Client: How does a binder grip a surface where opposite charges lie beside greasy side chains? That is the problem at this site on a universal stress protein family member from Geodermatophilaceae, and my binder is a nanobody.

The target sequence is: MTSPPTTPPVVVGYVPNAQGRAALQHGIAEARLRGTGVLVANSAGSDGFADAKRIGEEDDAELQRELAASGVPFEVRRLGSQRSPSEHLVDLAEEVGAPLLVIGLRQRSLVGKLIMGSNAQRILLDATVPVLAVKAS

The starting nanobody is: EVQLQESGGGLVQAGGSLRLSCAASGSISSFSRMGWYRQAPGKQREVVAVILVLGWTNYVDSVKGRFTISRDNAKNTVYLQMNSLKPEDTAVYYCNVDRRGYIGDDEWGKGTLVTVSS

The predicted pose of the binder on its target:
Amino acid sequence: MTSPPTTPPVVVGYVPNAQGRAALQHGIAEARLRGTGVLVANSAGSDGFADAKRIGEEDDAELQRELAASGVPFEVRRLGSQRSPSEHLVDLAEEVGAPLLVIGLRQRSLVGKLIMGSNAQRILLDATVPVLAVKAS
Amino acid sequence: EVQLQESGGGLVQAGGSLRLSCAASGSISSFSRMGWYRQAPGKQREVVAVILVLGWTNYVDSVKGRFTISRDNAKNTVYLQMNSLKPEDTAVYYCNVDRRGYIGDDEWGKGTLVTVSS
Repeated sequence: MTSPPTTPPVVVGYVPNAQGRAALQHGIAEARLRGTGVLVANSAGSDGFADAKRIGEEDDAELQRELAASGVPFEVRRLGSQRSPSEHLVDLAEEVGAPLLVIGLRQRSLVGKLIMGSNAQRILLDATVPVLAVKAS
Repeated sequence: EVQLQESGGGLVQAGGSLRLSCAASGSISSFSRMGWYRQAPGKQREVVAVILVLGWTNYVDSVKGRFTISRDNAKNTVYLQMNSLKPEDTAVYYCNVDRRGYIGDDEWGKGTLVTVSS
């Protein structure tokens, strides 16, 4: 087992949807540029109802297969359901000394405005590290 | 499920060294974060150092260069080597381990007192 890169990992807030997958792909790309790996927080999400243990396990296994195929060093952590996902992500990124926290933004509303969920707003306001916010496609 | 056994605290003079240990027993996954936290009298608990499964580490600025966190995965044990101790390092030190690999679903030790005299 080799030592990890000395550069701290890029942290990715992941949900199993289009914007979460976009965040993952951008996070992987950023890790390659920086010569490091990714720490993926597999979020229970502000959407709450998708945090059932069975669903989380299936999504986690798929995520780990994608990460293994990516070729970067990686670690996956699941966010617990007892506390705010935004607080957990901000704390995690600061705790590990991440150079970048990558998150996905929700789809725009029918009226053409970007609708930013409460977790994304909290992360942007509270993060102590640079944040890369990405949209699907 | 996860049970933590802390050791290594005590009284030491400024400039001295201590090594804290925390053995975790029960079901510990290879993806568990381990860390050390401390609480001085009248203050909030703060992170001291964390170590991830793959070996990434991070430290609070006040201990960088003086403290070293390490882990022995075969023994499920996390260590904190504390060198060049200062009176301001006096606190109860707690270890913390992710239970089942979830962020925010963790277990705390009972703490070990470190007293640094001038």

Consultant: It has to pair the charges while covering the hydrophobic patches. All structures and outcomes here are computed, with each change's effect inferred from a prediction of the interface and nothing measured. Numbering runs sequentially along each chain, without an antibody scheme.

At the start, CDR2 lies against the target's Pro9, Phe74, Glu75 and Val96. CDR3 makes backbone hydrogen bonds to target Arg78 and Gly80, while the binder's Ile103 rests against target Leu79, His88 and Leu92.

Client: What happens in the trial of aspartate 98 to alanine with arginine 99 to proline, both in CDR3?

Consultant: The pair comes out behind in the prediction, so the starting design stays. Binder Asp98 forms a salt bridge with target Arg77, whereas Arg99 has no lasting contact. The variant cannot be placed reliably. Losing the charge or constraining the loop with proline could be responsible.

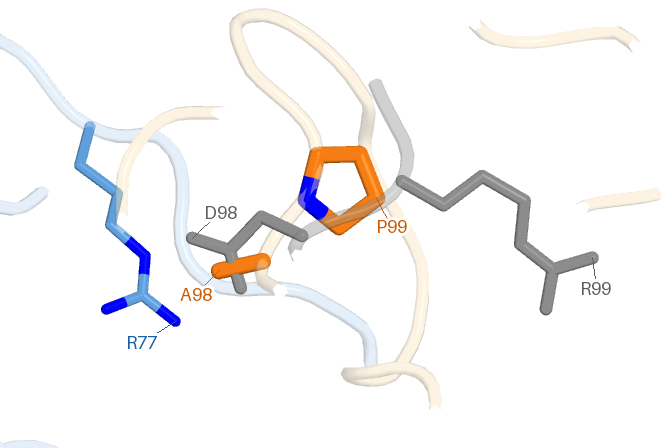
Aspartate 98 to alanine and arginine 99 to proline near target Arg77, with old side chains gray, new ones orange and target residues blue. Each close-up shows one of several predicted models, with close polar atoms joined by dashes; a bond that most other predictions lack is treated as absent in the text.

Client: What about glycine 55 to asparagine in CDR2, with aspartate 106 to arginine in CDR3?

Consultant: Computed binding goes up, making this the best design so far. Neither old residue holds a steady contact. Now binder Asn55 grazes target Pro4, and Arg106 forms a salt bridge with Glu95 on a target helix. Offering that glutamate a positive partner is a plausible explanation, though neither change is tried alone.

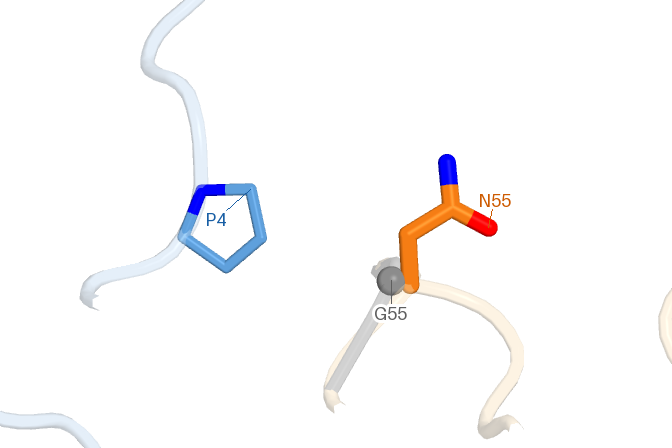
Glycine 55 to asparagine, shown with target Pro4.

Client: And tyrosine 102 to asparagine, in CDR3?

Consultant: The calculation favors it, and it joins the best design so far. The tyrosine lies against target Arg78 and Gly80, which asparagine only brushes, and binder Ile103 loses contact with target His88. Reduced contact does not explain the gain, but perhaps a smaller polar residue suits the loop better.

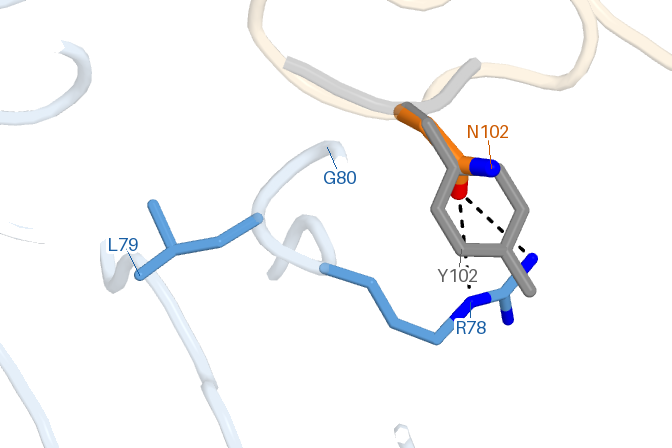
Tyrosine 102 to asparagine beside target Arg78, Leu79 and Gly80.

Client: How does serine 29 to phenylalanine fare in CDR1?

Consultant: It is predicted to be harmful and is dropped. Neither residue keeps in touch with the target, so contacts give no reason. A large hydrophobic ring may disturb the loop's shape.

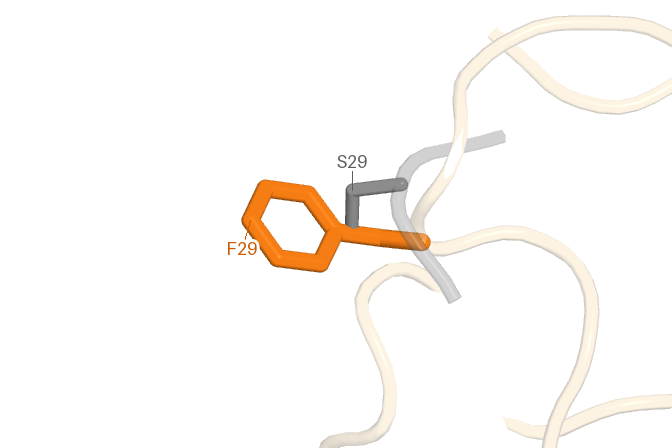
Serine 29 to phenylalanine, with no target residue close enough to draw.

Client: Suppose serine 29 to phenylalanine comes with valine 53 to proline in CDR2?

Consultant: That falls far behind the best design so far in the prediction. Binder Val53 lies against target Glu75 and hydrogen-bonds to it through the backbone. Proline touches Glu75 and Arg77, but has no amide hydrogen to donate. Binder Leu54 takes up a backbone bond to Glu75 and leaves target Phe74, while Phe29 still contacts nothing. Since the loss exceeds that from Phe29 alone, proline probably adds harm by rearranging CDR2.

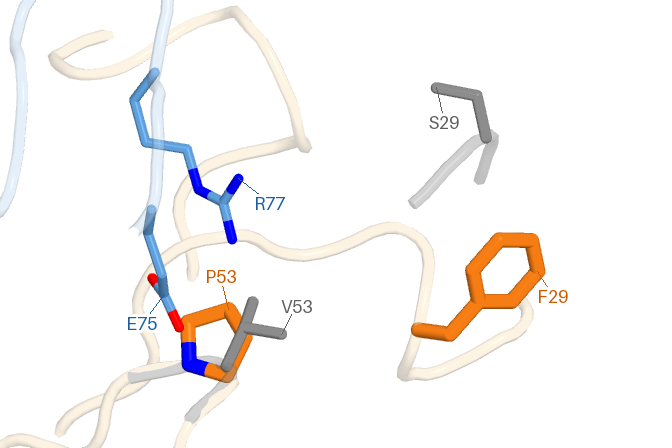
Valine 53 to proline and serine 29 to phenylalanine, with target Glu75 and Arg77.

Client: What does isoleucine 28 to glycine do in CDR1?

Consultant: It is predicted to be harmless, but brings no clear gain and is not kept. Neither residue engages the target steadily, so this side chain seems dispensable to the interface.

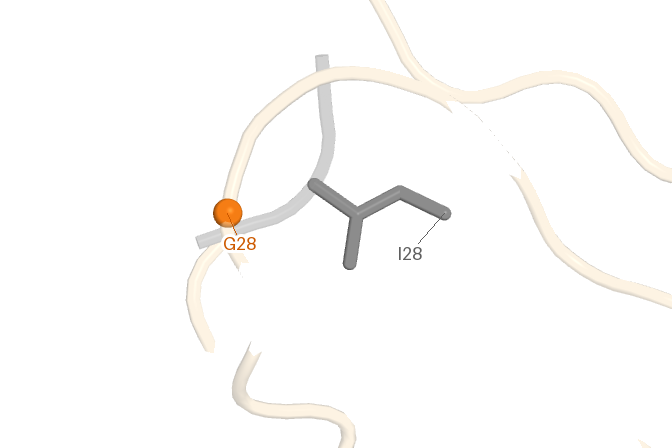
Isoleucine 28 to glycine, with no target residue within drawing range.

Client: How about arginine 33 to histidine in CDR1, with glycine 104 to leucine in CDR3?

Consultant: Computed binding goes down, and both are discarded. Binder Arg33, initially near target Arg77, by now forms a salt bridge with target Glu95. Histidine gives that up and hydrogen-bonds to Arg77. Leu104 presses against target Gly80, Gln82 and His88, where glycine makes little contact, but binder Ile103 loses its backbone bond to Gly80 and its packing against Ala41 and Arg78. Either the lost charge pair or a displaced CDR3 could outweigh the added contact.

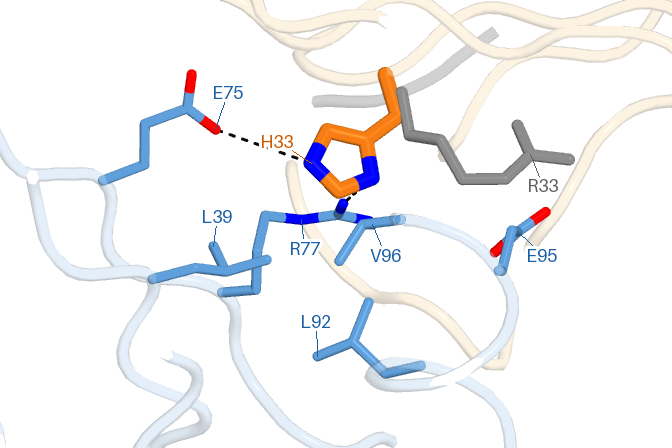
Arginine 33 to histidine among target residues including Glu75, Arg77 and Glu95.

Client: What comes of valine 50 to arginine and leucine 54 to valine, both in CDR2?

Consultant: The calculation strongly disfavors them, so neither stays. Binder Val50 sits against target Glu95, and Leu54 against Pro73 and Phe74. The variant has no dependable modelled position. Arginine might be too bulky despite the nearby acid, or valine too short to reach the hydrophobic pair.

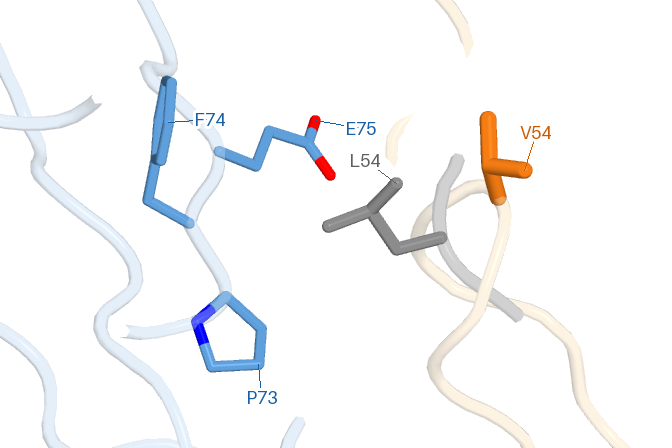
Leucine 54 to valine by target Pro73, Phe74 and Glu75.

Client: And leucine 54 to phenylalanine with asparagine 102 to aspartate?

Consultant: This trial comes out behind the best design so far in the prediction. Phe54 keeps the leucine's contacts with target Pro73 and Phe74, and Asp102 turns a glancing contact with target Arg78 into a salt bridge. Those contacts leave the loss unexplained, but a new charge pair evidently guarantees nothing, perhaps because both partners must shed water.

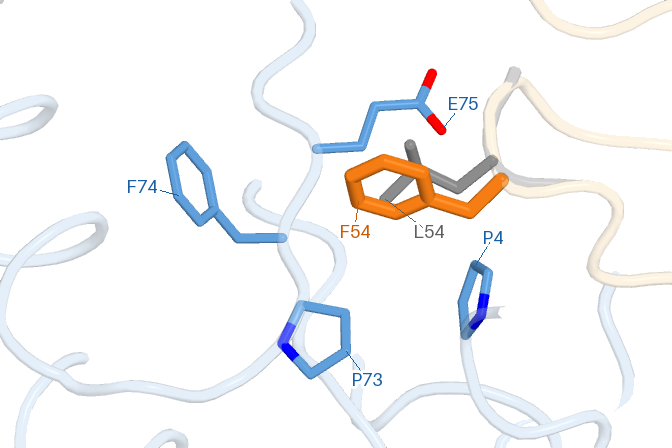
Leucine 54 to phenylalanine near target Pro73, Phe74 and Glu75.

Client: What about valine 50 to isoleucine with isoleucine 103 to threonine?

Consultant: Computed binding drops sharply, and neither is kept. Ile50 touches target Glu95 just as valine does. Binder Ile103 reaches target Ala41, Leu79 and Leu92 and makes backbone bonds to Arg78 and Gly80, whereas threonine retains only packing against Arg77 and Arg78. Binder Arg33 also ends up near the like-charged Arg77. I suspect the smaller, polar threonine cannot anchor the loop in that hydrophobic patch, though the changes are not separated.

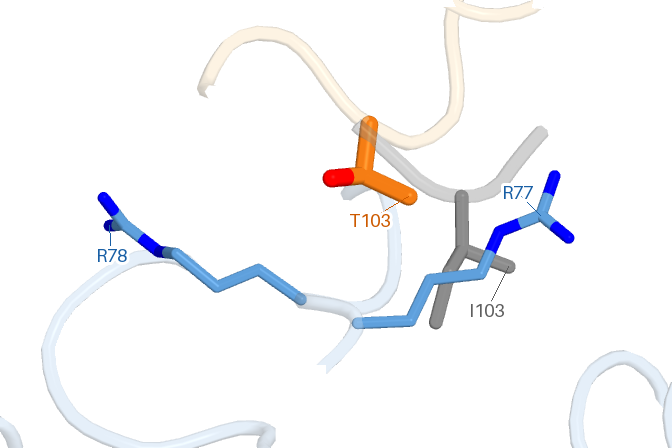
Isoleucine 103 to threonine with target Arg77 and Arg78, the old binder laid onto the new pose.

Client: How do arginine 33 to lysine and asparagine 102 to phenylalanine do?

Consultant: They are predicted to be very harmful together and are set aside. Lysine preserves the salt bridge with target Glu95 and touches Leu92. Phe102 leans more fully on target Arg78 than asparagine does, and binder Gly101 gains a backbone bond there, but Ile103 loses contact with Arg78 and Ala41. A ring at 102 may fit poorly, as with tyrosine, although lysine could share the blame.

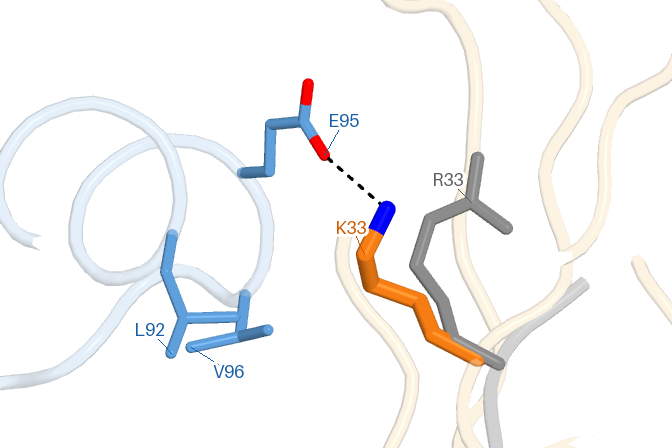
Arginine 33 to lysine beside target Leu92, Glu95 and Val96.

Client: What does aspartate 98 to alanine do by itself?

Consultant: It lands far behind in the prediction and is rejected. In the best design so far, Asp98 has no steady target contact, yet with alanine no convincing binding arrangement emerges. The contacts cannot account for that. The aspartate may help shape CDR3 or balance nearby positive charges.

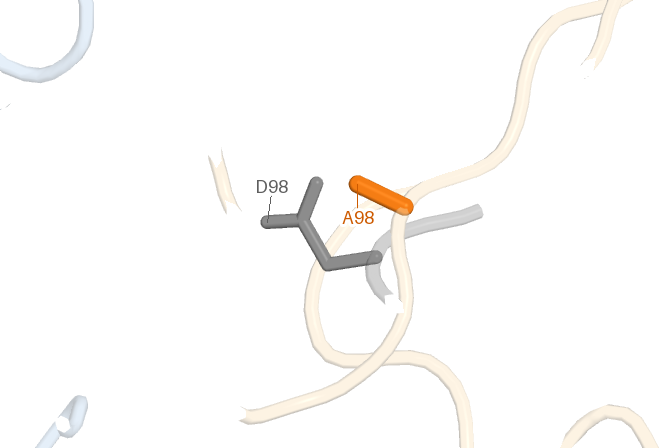
Aspartate 98 to alanine, with no target residue near enough to show.

Client: And leucine 52 to phenylalanine with valine 53 to alanine, in CDR2?

Consultant: The pair is predicted to be helpful and becomes part of the best design so far. Binder Leu52 touches target Val96, while phenylalanine also reaches Leu39 and Leu92, spanning strand and helix. Ala53 gives up packing against target Glu75 but keeps the backbone bond, and binder Ser32 gains a hydrogen bond to that glutamate. Binder Trp56 loses contact with target Pro73. Fuller hydrophobic coverage is a likely reason, though alanine may contribute.

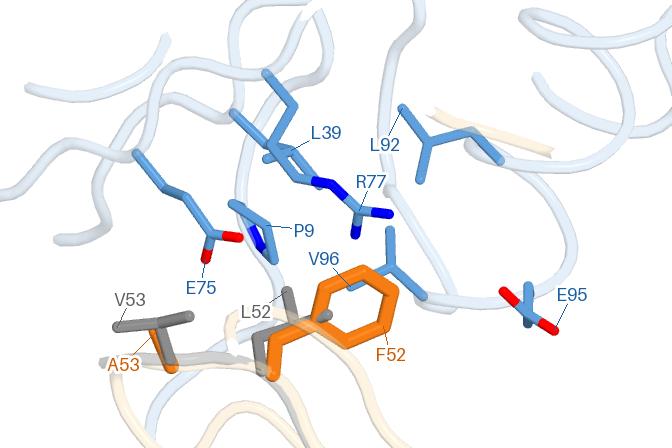
Leucine 52 to phenylalanine and valine 53 to alanine, with target residues including Leu39, Glu75, Leu92 and Val96.

Client: What does aspartate 98 to alanine do in this design?

Consultant: Computed binding falls steeply, so aspartate stays. Here Asp98 forms a salt bridge with target Arg77, and the alanine variant again has no reliable placement. Since alanine fails whether or not that bridge is seen beforehand, the aspartate probably does more than pair with Arg77.

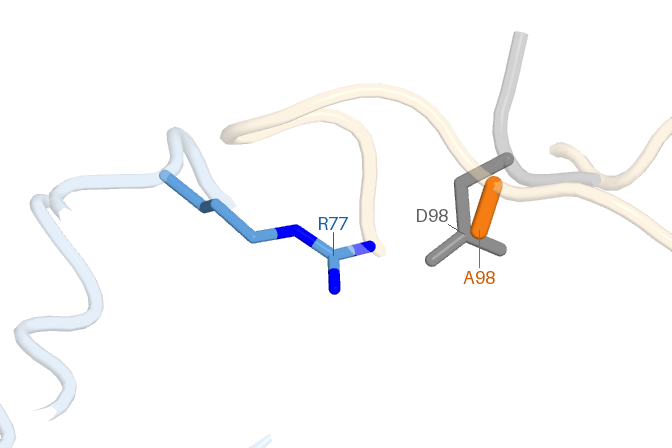
Aspartate 98 to alanine near target Arg77, the variant laid onto the earlier design's pose.

Client: What about leucine 54 to phenylalanine with tryptophan 56 to tyrosine, in CDR2?

Consultant: The calculation heavily disfavors this, and neither is adopted. Position 54 moves from target Pro73 and Phe74 to Pro9 and Glu75. Binder Trp56 hydrogen-bonds to the backbone of target Thr7 and rests against Pro9 and Gly37. Tyrosine still touches Thr7 and Pro9, along with Pro8, but leaves Gly37 and bonds to the backbone of Val96 instead. CDR2 appears to be reseated, and either change could cause it.

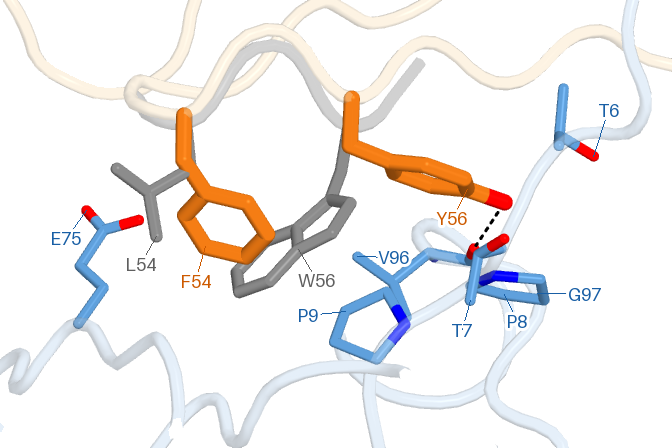
Tryptophan 56 to tyrosine and leucine 54 to phenylalanine, with target residues including Thr7, Pro9, Glu75 and Val96.

Client: Which design is best overall?

Consultant: The one carrying leucine 52 to phenylalanine, valine 53 to alanine, glycine 55 to asparagine, tyrosine 102 to asparagine and aspartate 106 to arginine. It comes out far ahead of the start in the prediction, though confidence in its interface is only moderate.

Its sequence is: EVQLQESGGGLVQAGGSLRLSCAASGSISSFSRMGWYRQAPGKQREVVAVIFALNWTNYVDSVKGRFTISRDNAKNTVYLQMNSLKPEDTAVYYCNVDRRGNIGDREWGKGTLVTVSS

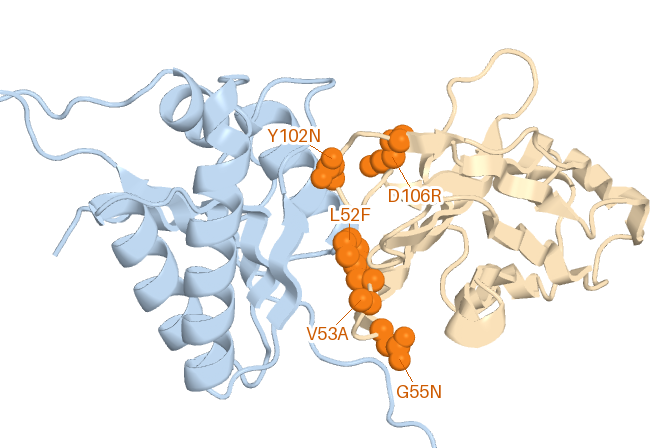
The final complex, target pale blue and binder pale orange, with side chains that differ from the start as orange spheres.

Client: So what does this target want from a binder?

Consultant: The predictions favor hydrophobic anchors flanked by matched charges. Binder Phe52 and Ile103 cover the patch around target Leu92, Leu54 meets Pro73 and Phe74, and Trp56 sits against Pro9. Binder Arg33 and Arg106 pair with target Glu95, and Asp98, the best-supported single requirement, faces Arg77. Backbone hydrogen bonds from binder positions 53 and 103 secure the loops, and a small, neutral polar residue suits 102.

They argue against alanine at 98, a ring at 29 or 102 and, probably, proline at 53. With less certainty, because those changes come in pairs, they also discourage a polar residue at 103, bulk at 50 or 104, and replacing Arg33, Leu54 or Trp56. An added contact seems worth little if it unseats the existing anchors.